# Fitting a minibinder to SecB

The binder covers a surface of the target, the preprotein translocase subunit SecB from Bacteroidota, where helices, strands and loops meet. All structures and binding effects described here are predicted by computation, not measured.

Target sequence: MEDAGKSGYKVLSILLLESSFKRESNIDFSKQLDNHVEVNTNYGVVSNNQLICVVDLKFSSTIGKEKVIESAIKMTGLFEKVGNPGIADEKFGKINAPSIIFPFIREHLASLSSKAINQPILLHPVNFVAMAEQQQK

Starting binder, 92 residues: SGLFAILAAAAEEGDDEELSEEEREMFPKPKNGKPSLMSRLRRAERRGLVTPEEAAHYHRLLVANVQYLKELREFGFITEEQFDQLMDAVNN

Predicted starting complex, target first:
């Protein structure tokens, strides 16, 4: 039976593909730590009605030129169309899917850092709309 | 890894759980007749599909997801229409 009058996407799964966190054993927290964040996304249509999106986070902290903290987290989301969602696959894949996945990555990093350095690292929100506008497909 | 599978397993139509006003705002009932995500999680815990510890963890993940979407809107990174689309996708 078709969905009860609702069209759109729904989340089928969000899964962790990669998780690493390492730190130097001795970090001088009295010094200035500079954080570096890189977020990359990729999406694909995997069937007539399904879309997969991968979000890849690379995080590091440096004191001067020395990396003292390094983390990589990658998650994938599987999404299913219900009816005619009224949003193009490209827009959903570049903007909506990463926006849904990213808070799970953010929570994961906060959990790892809470254990590793006794305080959560909380990532700032990412503007995926701006990222998509800078990329042409 | 199992959150959305657990939510799907408890998604049949039926009585909603009693929710606070805040919970109803964060986890609106979708128009497809399925219960809210929070009701699905409580059903799953009651049915033994997850332990109480797993349910508490999944609760925190669901709340964190909604709070992040609200932050995107508050920062102006998404429009109200985009916020509604994201909420619909998550709660579907």
């Amino acid at each position: 039976m078709e969905d009860a009058g609702k069209s759109g996407y729904k989340v089928l799964s969000i899964l962790l593909l990669e998780s690493s966190f390492k730190r130097e054993s001795n970090i001088d927290f009295s010094k200035q730590l500079d954080n570096h964040v890189e977020v990359n996304t990729n999406y694909g249509v995997v069937s007539n009605n399904q879309l997969i999106c991968v979000v890849d986070l690379k995080f590091s902290s440096t004191i001067g030129k020395e990396k003292v903290i390094e983390s990589a987290i990658k998650m994938t989301g599987l999404f299913e169309k219900v009816g005619n969602p009224g949003i193009a696959d490209e827009k959903f894949g570049k903007i909506n899917a990463p926006s849904i996945i990213f808070p799970f990555i953010r929570e994961h990093l906060a959990s790892l850092s809470s254990k590793a350095i006794n305080q959560p690292i909380l990532l700032h929100p990412v503007n995926f709309v701006a990222m998509a506008e800078q990329q042409q497909k | 890894s199992g959150l959305f599978a657990i939510l799907a397993a408890a998604a049949e139509e039926g009585d909603d759980e009693e929710l606070s006003e805040e919970e109803r705002e964060m986890f609106p009932k979708p128009k497809n007749g399925k219960p809210s995500l929070m009701s699905r999680l409580r059903r799953a815990e009651r049915r033994g599909l997850v332990t109480p510890e797993e349910a508490a963890h999944y609760h925190r993940l669901l709340v964190a997801n909604v709070q992040y979407l609200k932050e995107l809107r508050e920062f102006g990174f998404i429009t109200e229409e985009q916020f509604d689309q994201l909420m619909d996708a998550v709660n579907n």

Each round makes replacements in the reference, the best design so far. Replaced residues belong to the binder, and the residues they touch belong to the target.

## Round 1

Problem: Y68, in helix 4, packs against target F102, P103, R106 and P125 and hydrogen-bonds to the V126 backbone. Loop residue I78 grazes V129. What do Y68V and I78L do?

Solution: They bring a large predicted loss, with no reliable pose. Valine lacks tyrosine's reach and hydroxyl, a likely cause, though I78L may contribute.

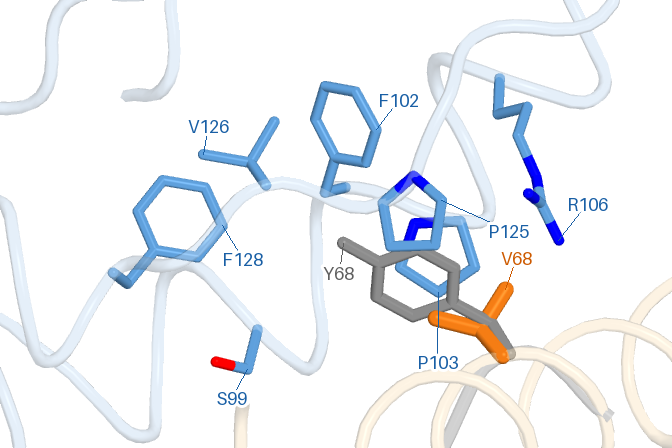
Y68V overlaid on the reference pose near F102, P103, R106 and P125, with the old side chain gray, the new one orange and target residues blue. Throughout, dashed lines are the polar contacts of just the one model drawn; a bond that most other predictions lack is treated as absent in the text.

## Round 2

Problem: L69, in helix 4, brushes target S99, while A89, in helix 5, rests on Y9 and F92. How do L69F and A89V fare?

Solution: Computed binding goes up, and this becomes the reference. F69 reaches target I100, and V89 adds K10 and I100. Binder Y68 also gains target S99, and binder Q85 gains I87. The larger nonpolar side chains probably fill space around I100, but their effects cannot be separated.

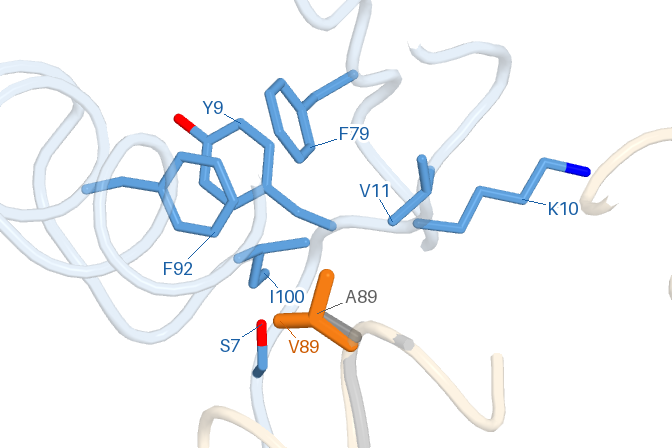
A89V with target Y9, K10, F92 and I100.

## Round 3

Problem: F75 packs on target P125, and loop residue F77 on P125, V126 and N127. The terminal N92 touches K10 and hydrogen-bonds to the Y9 backbone. What follows from F75A, F77E and N92Q?

Solution: Predicted affinity is much lower. A75 loses contact, E77 keeps only N127, and Q92 drops the hydrogen bond. Uncovering target P125 and placing a charge nearby may both hurt.

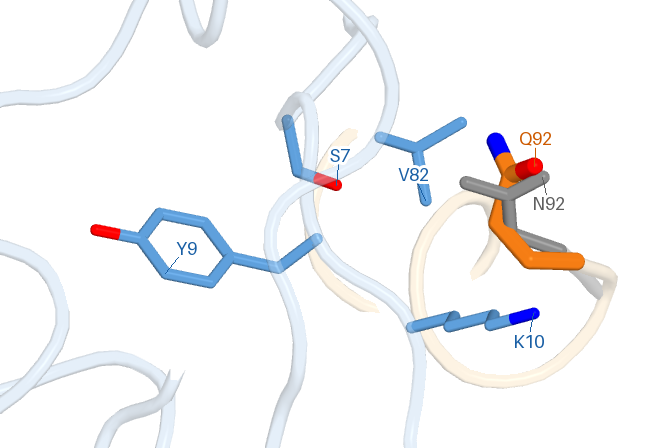
N92Q beside target Y9 and K10.

## Round 4

Problem: Y68 lies against target P103 and its neighbors, and L86, in helix 5, against N96, S99 and I100. E81 has no lasting contact. What happens with Y68R, E81D and L86F?

Solution: The variant is far inferior by the score and cannot be placed with confidence. Flexible, charged arginine may substitute poorly for a ring beside target R106, though L86F could also disturb the fit.

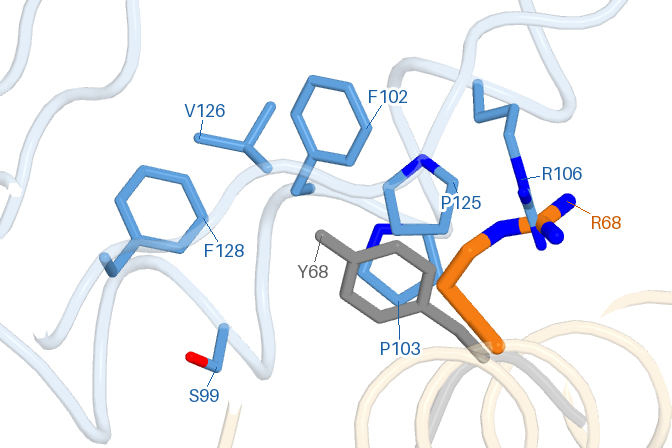
Y68R on the reference pose, near target F102, P103 and R106.

## Round 5

Problem: F69 touches target I100, and F77 spans P125 to N127. How does the binder respond to F69M and F77I?

Solution: Computed binding falls sharply. M69 keeps I100, but I77 misses V126, and binder L3, Y68 and F75 each lose a contact. The new side chains are still hydrophobic, so shape probably matters.

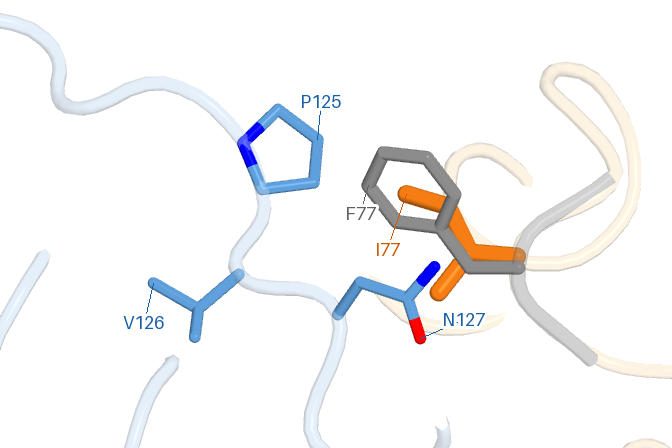
F77I with target P125, V126 and N127.

## Round 6

Problem: S1 lightly touches the target strand from L12 to L15, and Y68 hydrogen-bonds to the V126 backbone. What comes of pairing S1N with Y68V?

Solution: The predicted loss is large, and the pose is uncertain. Y68V has now given this result with two different partners, which points to the missing tyrosine.

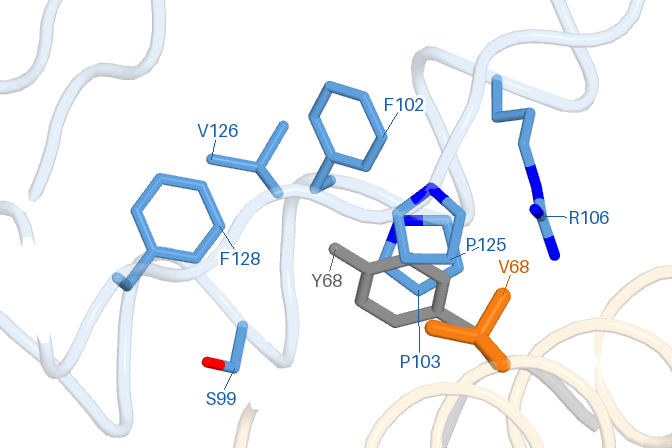
Y68V on the reference pose, near target P103, R106 and V126.

## Round 7

Problem: F77 covers target P125 to N127, and L86 meets N96, S99 and I100. Where do F77M and L86Y lead?

Solution: Predicted affinity is lower. Y86 keeps its neighbors and adds a hydrogen bond to S99, while M77 misses V126. Binder Y68 and Q85 lose target S99 and I87, respectively, so the bulky tyrosine may unsettle nearby packing.

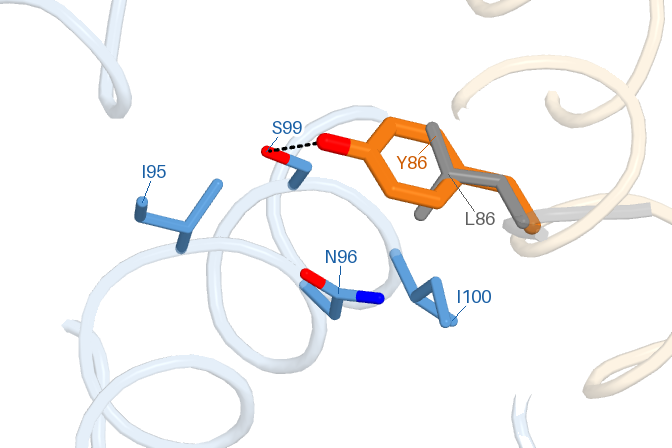
L86Y beside target N96, S99 and I100.

## Round 8

Problem: E71, in helix 4, forms a salt bridge with target R106, and Q85, in helix 5, touches I87. What is the effect of E71Y and Q85H?

Solution: Computed binding goes far down, leaving no dependable pose. Tyrosine cannot supply the negative charge that pairs with R106, a plausible reason, although Q85H is not tested separately.

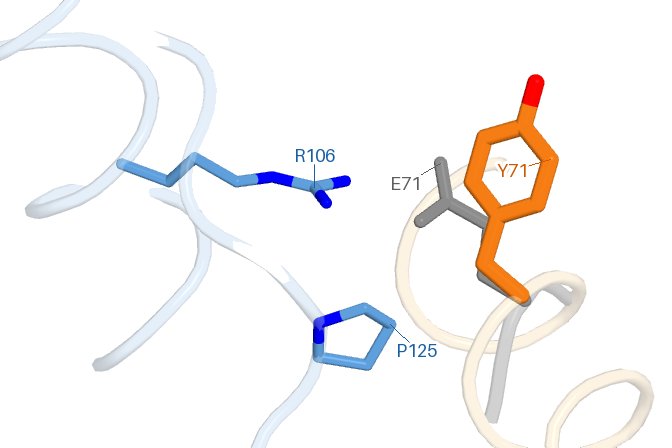
E71Y on the reference pose, with target R106 and P125.

## Round 9

Problem: In helix 4, N65 touches target F104 and hydrogen-bonds to the I100 backbone, K70 has no stable contact, and F75 rests on P125. What do N65L, K70N and F75N produce?

Solution: The variant is superior by the score and becomes the reference. L65 packs against I100 and F104, N70 stays clear, and N75 only skims P125. Leucine may suit this oily patch enough to outweigh the lost hydrogen bond, but no variant isolates it.

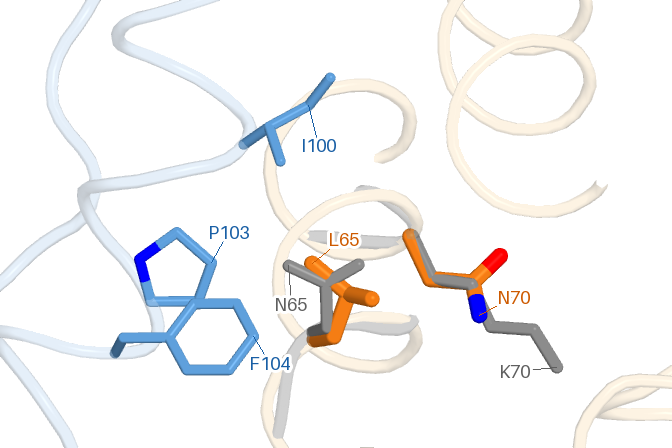
N65L and K70N, with target I100, P103 and F104.

## Round 10

Problem: F4, in helix 1, nestles against target V11, I14 and F104. L72 grazes S99, P125 and V126. How do F4Y and L72T turn out?

Solution: Predicted affinity is far lower, with no trustworthy pose. Both add a hydroxyl, which may be costly among nonpolar neighbors. Threonine could also weaken helix 4.

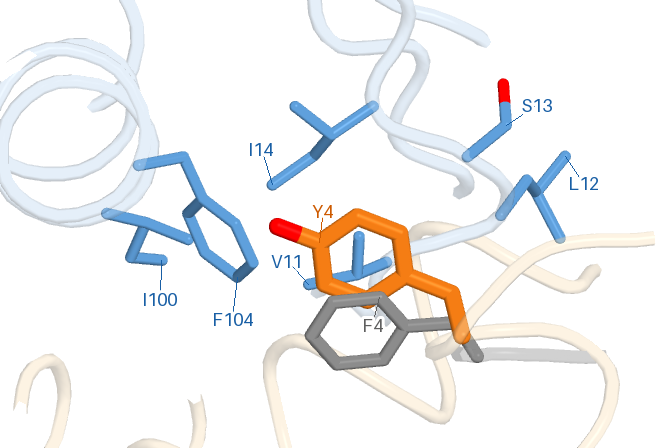
F4Y on the reference pose, near target V11, I14 and F104.

## Round 11

Problem: V89 contacts target Y9, K10, F92 and I100, and V90 also touches I100. What results from V89Q and V90F?

Solution: There is a large predicted loss. The binder shifts, neither new residue holds a contact, and binder N92 leaves target Y9 and K10. A polar amide and a bulky ring probably fit poorly where two valines sat.

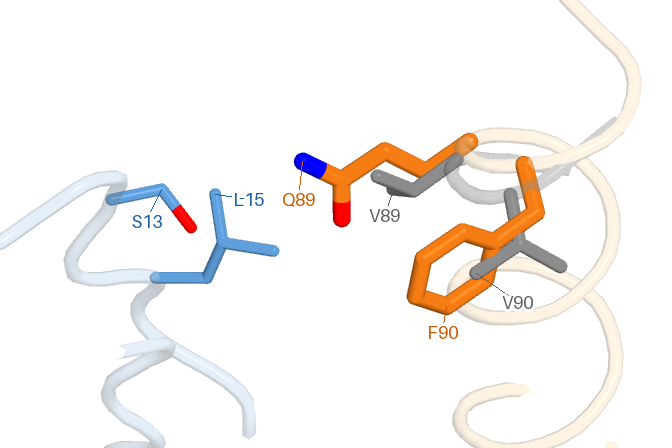
V89Q and V90F with the two designs superimposed, showing target S13 and L15.

## Round 12

Problem: Loop residue N32 touches target G5, Q85 touches I87, and V89 sits by Y9 and F92. What do N32R, Q85F and V89I bring?

Solution: Computed binding is about level, so the reference stays. R32 forms a salt bridge with target D3, and F85 and I89 both add S7 and N96. The extra contacts do not explain the flat result.

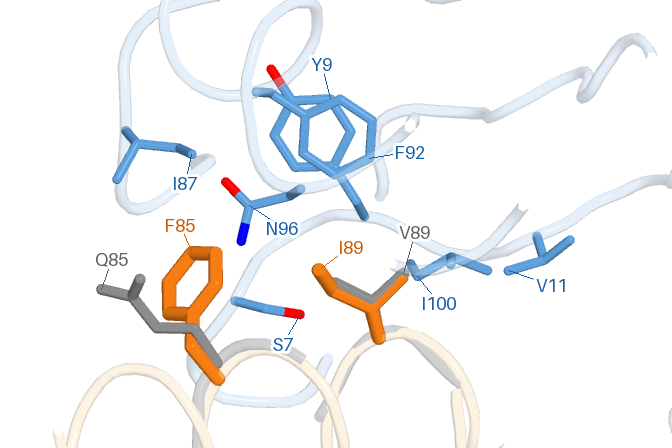
V89I and Q85F among target S7, Y9, I87, F92 and N96.

## Round 13

Problem: F4 meets target V11, I14 and F104, Y68 lies against P103 and its neighbors, and N92 bonds to the Y9 backbone. How do F4A, Y68R and N92K compare with the reference?

Solution: They are far inferior by the score, and no clear pose emerges. Two well-packed rings disappear, and the lysine may repel target K10. Any of these could contribute.

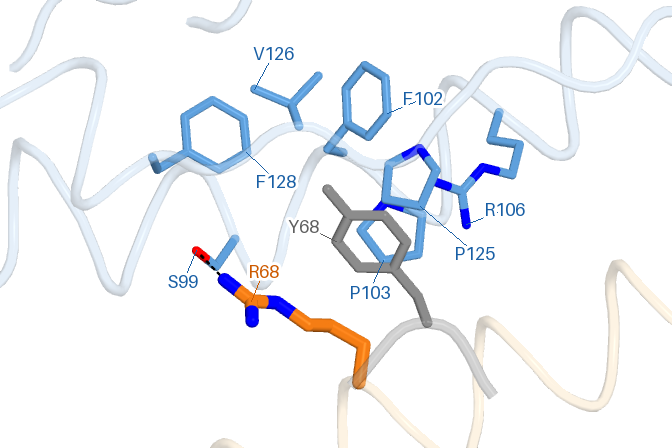
Y68R near target F102, P103, R106 and P125.

## Round 14

Problem: F77 spans target P125 to N127, Q85 touches I87, and V89 meets Y9, K10, F92 and I100. What happens with F77M, Q85E and V89A?

Solution: Predicted affinity is essentially unchanged, and the reference stands. M77 misses V126 and A89 keeps only F92, while E85 gains a salt bridge to target K91 and a hydrogen bond to N96. These polar contacts may offset the reduced packing.

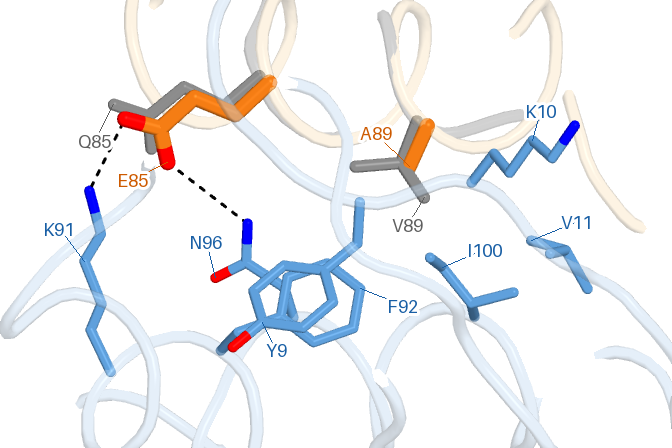
V89A and Q85E with target K91, F92 and N96.

## Round 15

Problem: L65 lies against target I100 and F104, and F77 against P125 to N127. What do L65K and F77M do together?

Solution: Computed binding drops steeply, and the pose is in doubt. Since F77M is tolerated in round 14, suspicion falls on the lysine, which would bring a charge to a hydrophobic patch.

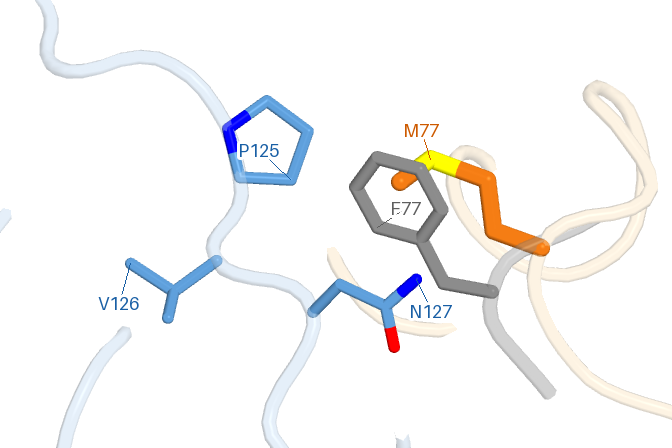
F77M on the reference pose, with target P125, V126 and N127.

## Round 16

Problem: Q67, in helix 4, has no persistent contact, and Q85 touches target I87. What follows from Q67E and Q85E?

Solution: The variant is about equal by the score and is not carried forward. E67 stays off the target, and E85 touches I87 without the earlier salt bridge. Both sites seem to tolerate a negative charge.

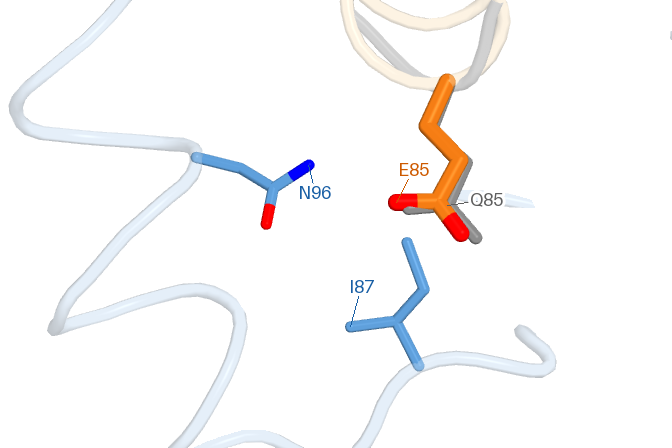
Q85E beside target I87 and N96.

## Round 17

Problem: L65 and F69 both pack against target I100, and L65 also meets F104. How do L65R and F69I fare?

Solution: The predicted loss is large. R65 touches P103 and F104, but neither new residue holds I100. Binder R60 gains a salt bridge to target E107, while binder N92 loses its hydrogen bond. Uncovering I100 is a likely cost.

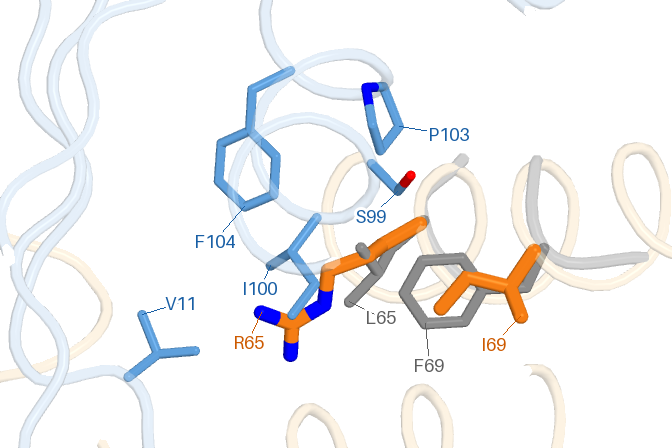
L65R and F69I near target I100, P103 and F104.

## The resulting design

The best design comes from round 9 and carries N65L, L69F, K70N, F75N and A89V. Its modelled interface is confident, and its predicted affinity is much higher than the starting binder's.

Final sequence: SGLFAILAAAAEEGDDEELSEEEREMFPKPKNGKPSLMSRLRRAERRGLVTPEEAAHYHRLLVALVQYFNELRENGFITEEQFDQLMDVVNN

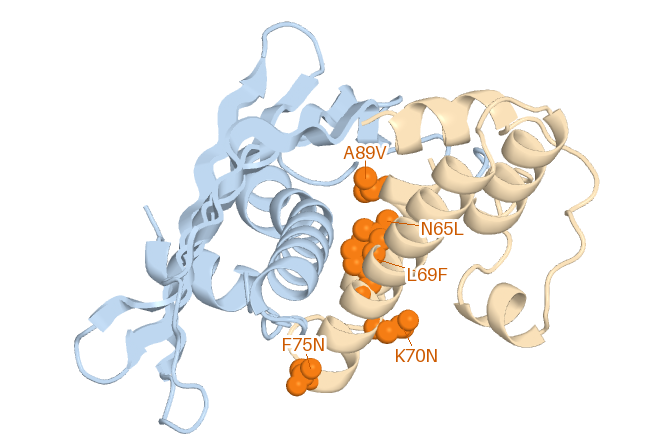
The final complex, with the target pale blue, the binder pale orange and side chains that differ from the start as orange spheres.

## What this target wants

The predictions favor nonpolar cover over target I100 and F104, supplied by binder L65, F69, L86, V89 and V90, with F4 reaching V11, I14 and F104. They also favor Y68, which combines ring packing with a hydrogen bond to the target backbone, and an acidic E71 opposite target R106. Binder F77 covers target P125 to N127, though methionine can be tolerated, and binder N92 bonds to the Y9 backbone.

Binder position 85 accepts varied side chains, 75 can do without its ring, and 89 accommodates alanine, valine or isoleucine in suitable combinations. The predictions argue against losing Y68 or F4, positive charge at 65, glutamine at 89, and rings at 86 or 90. Because every round combines replacements, these single-position preferences remain inferences.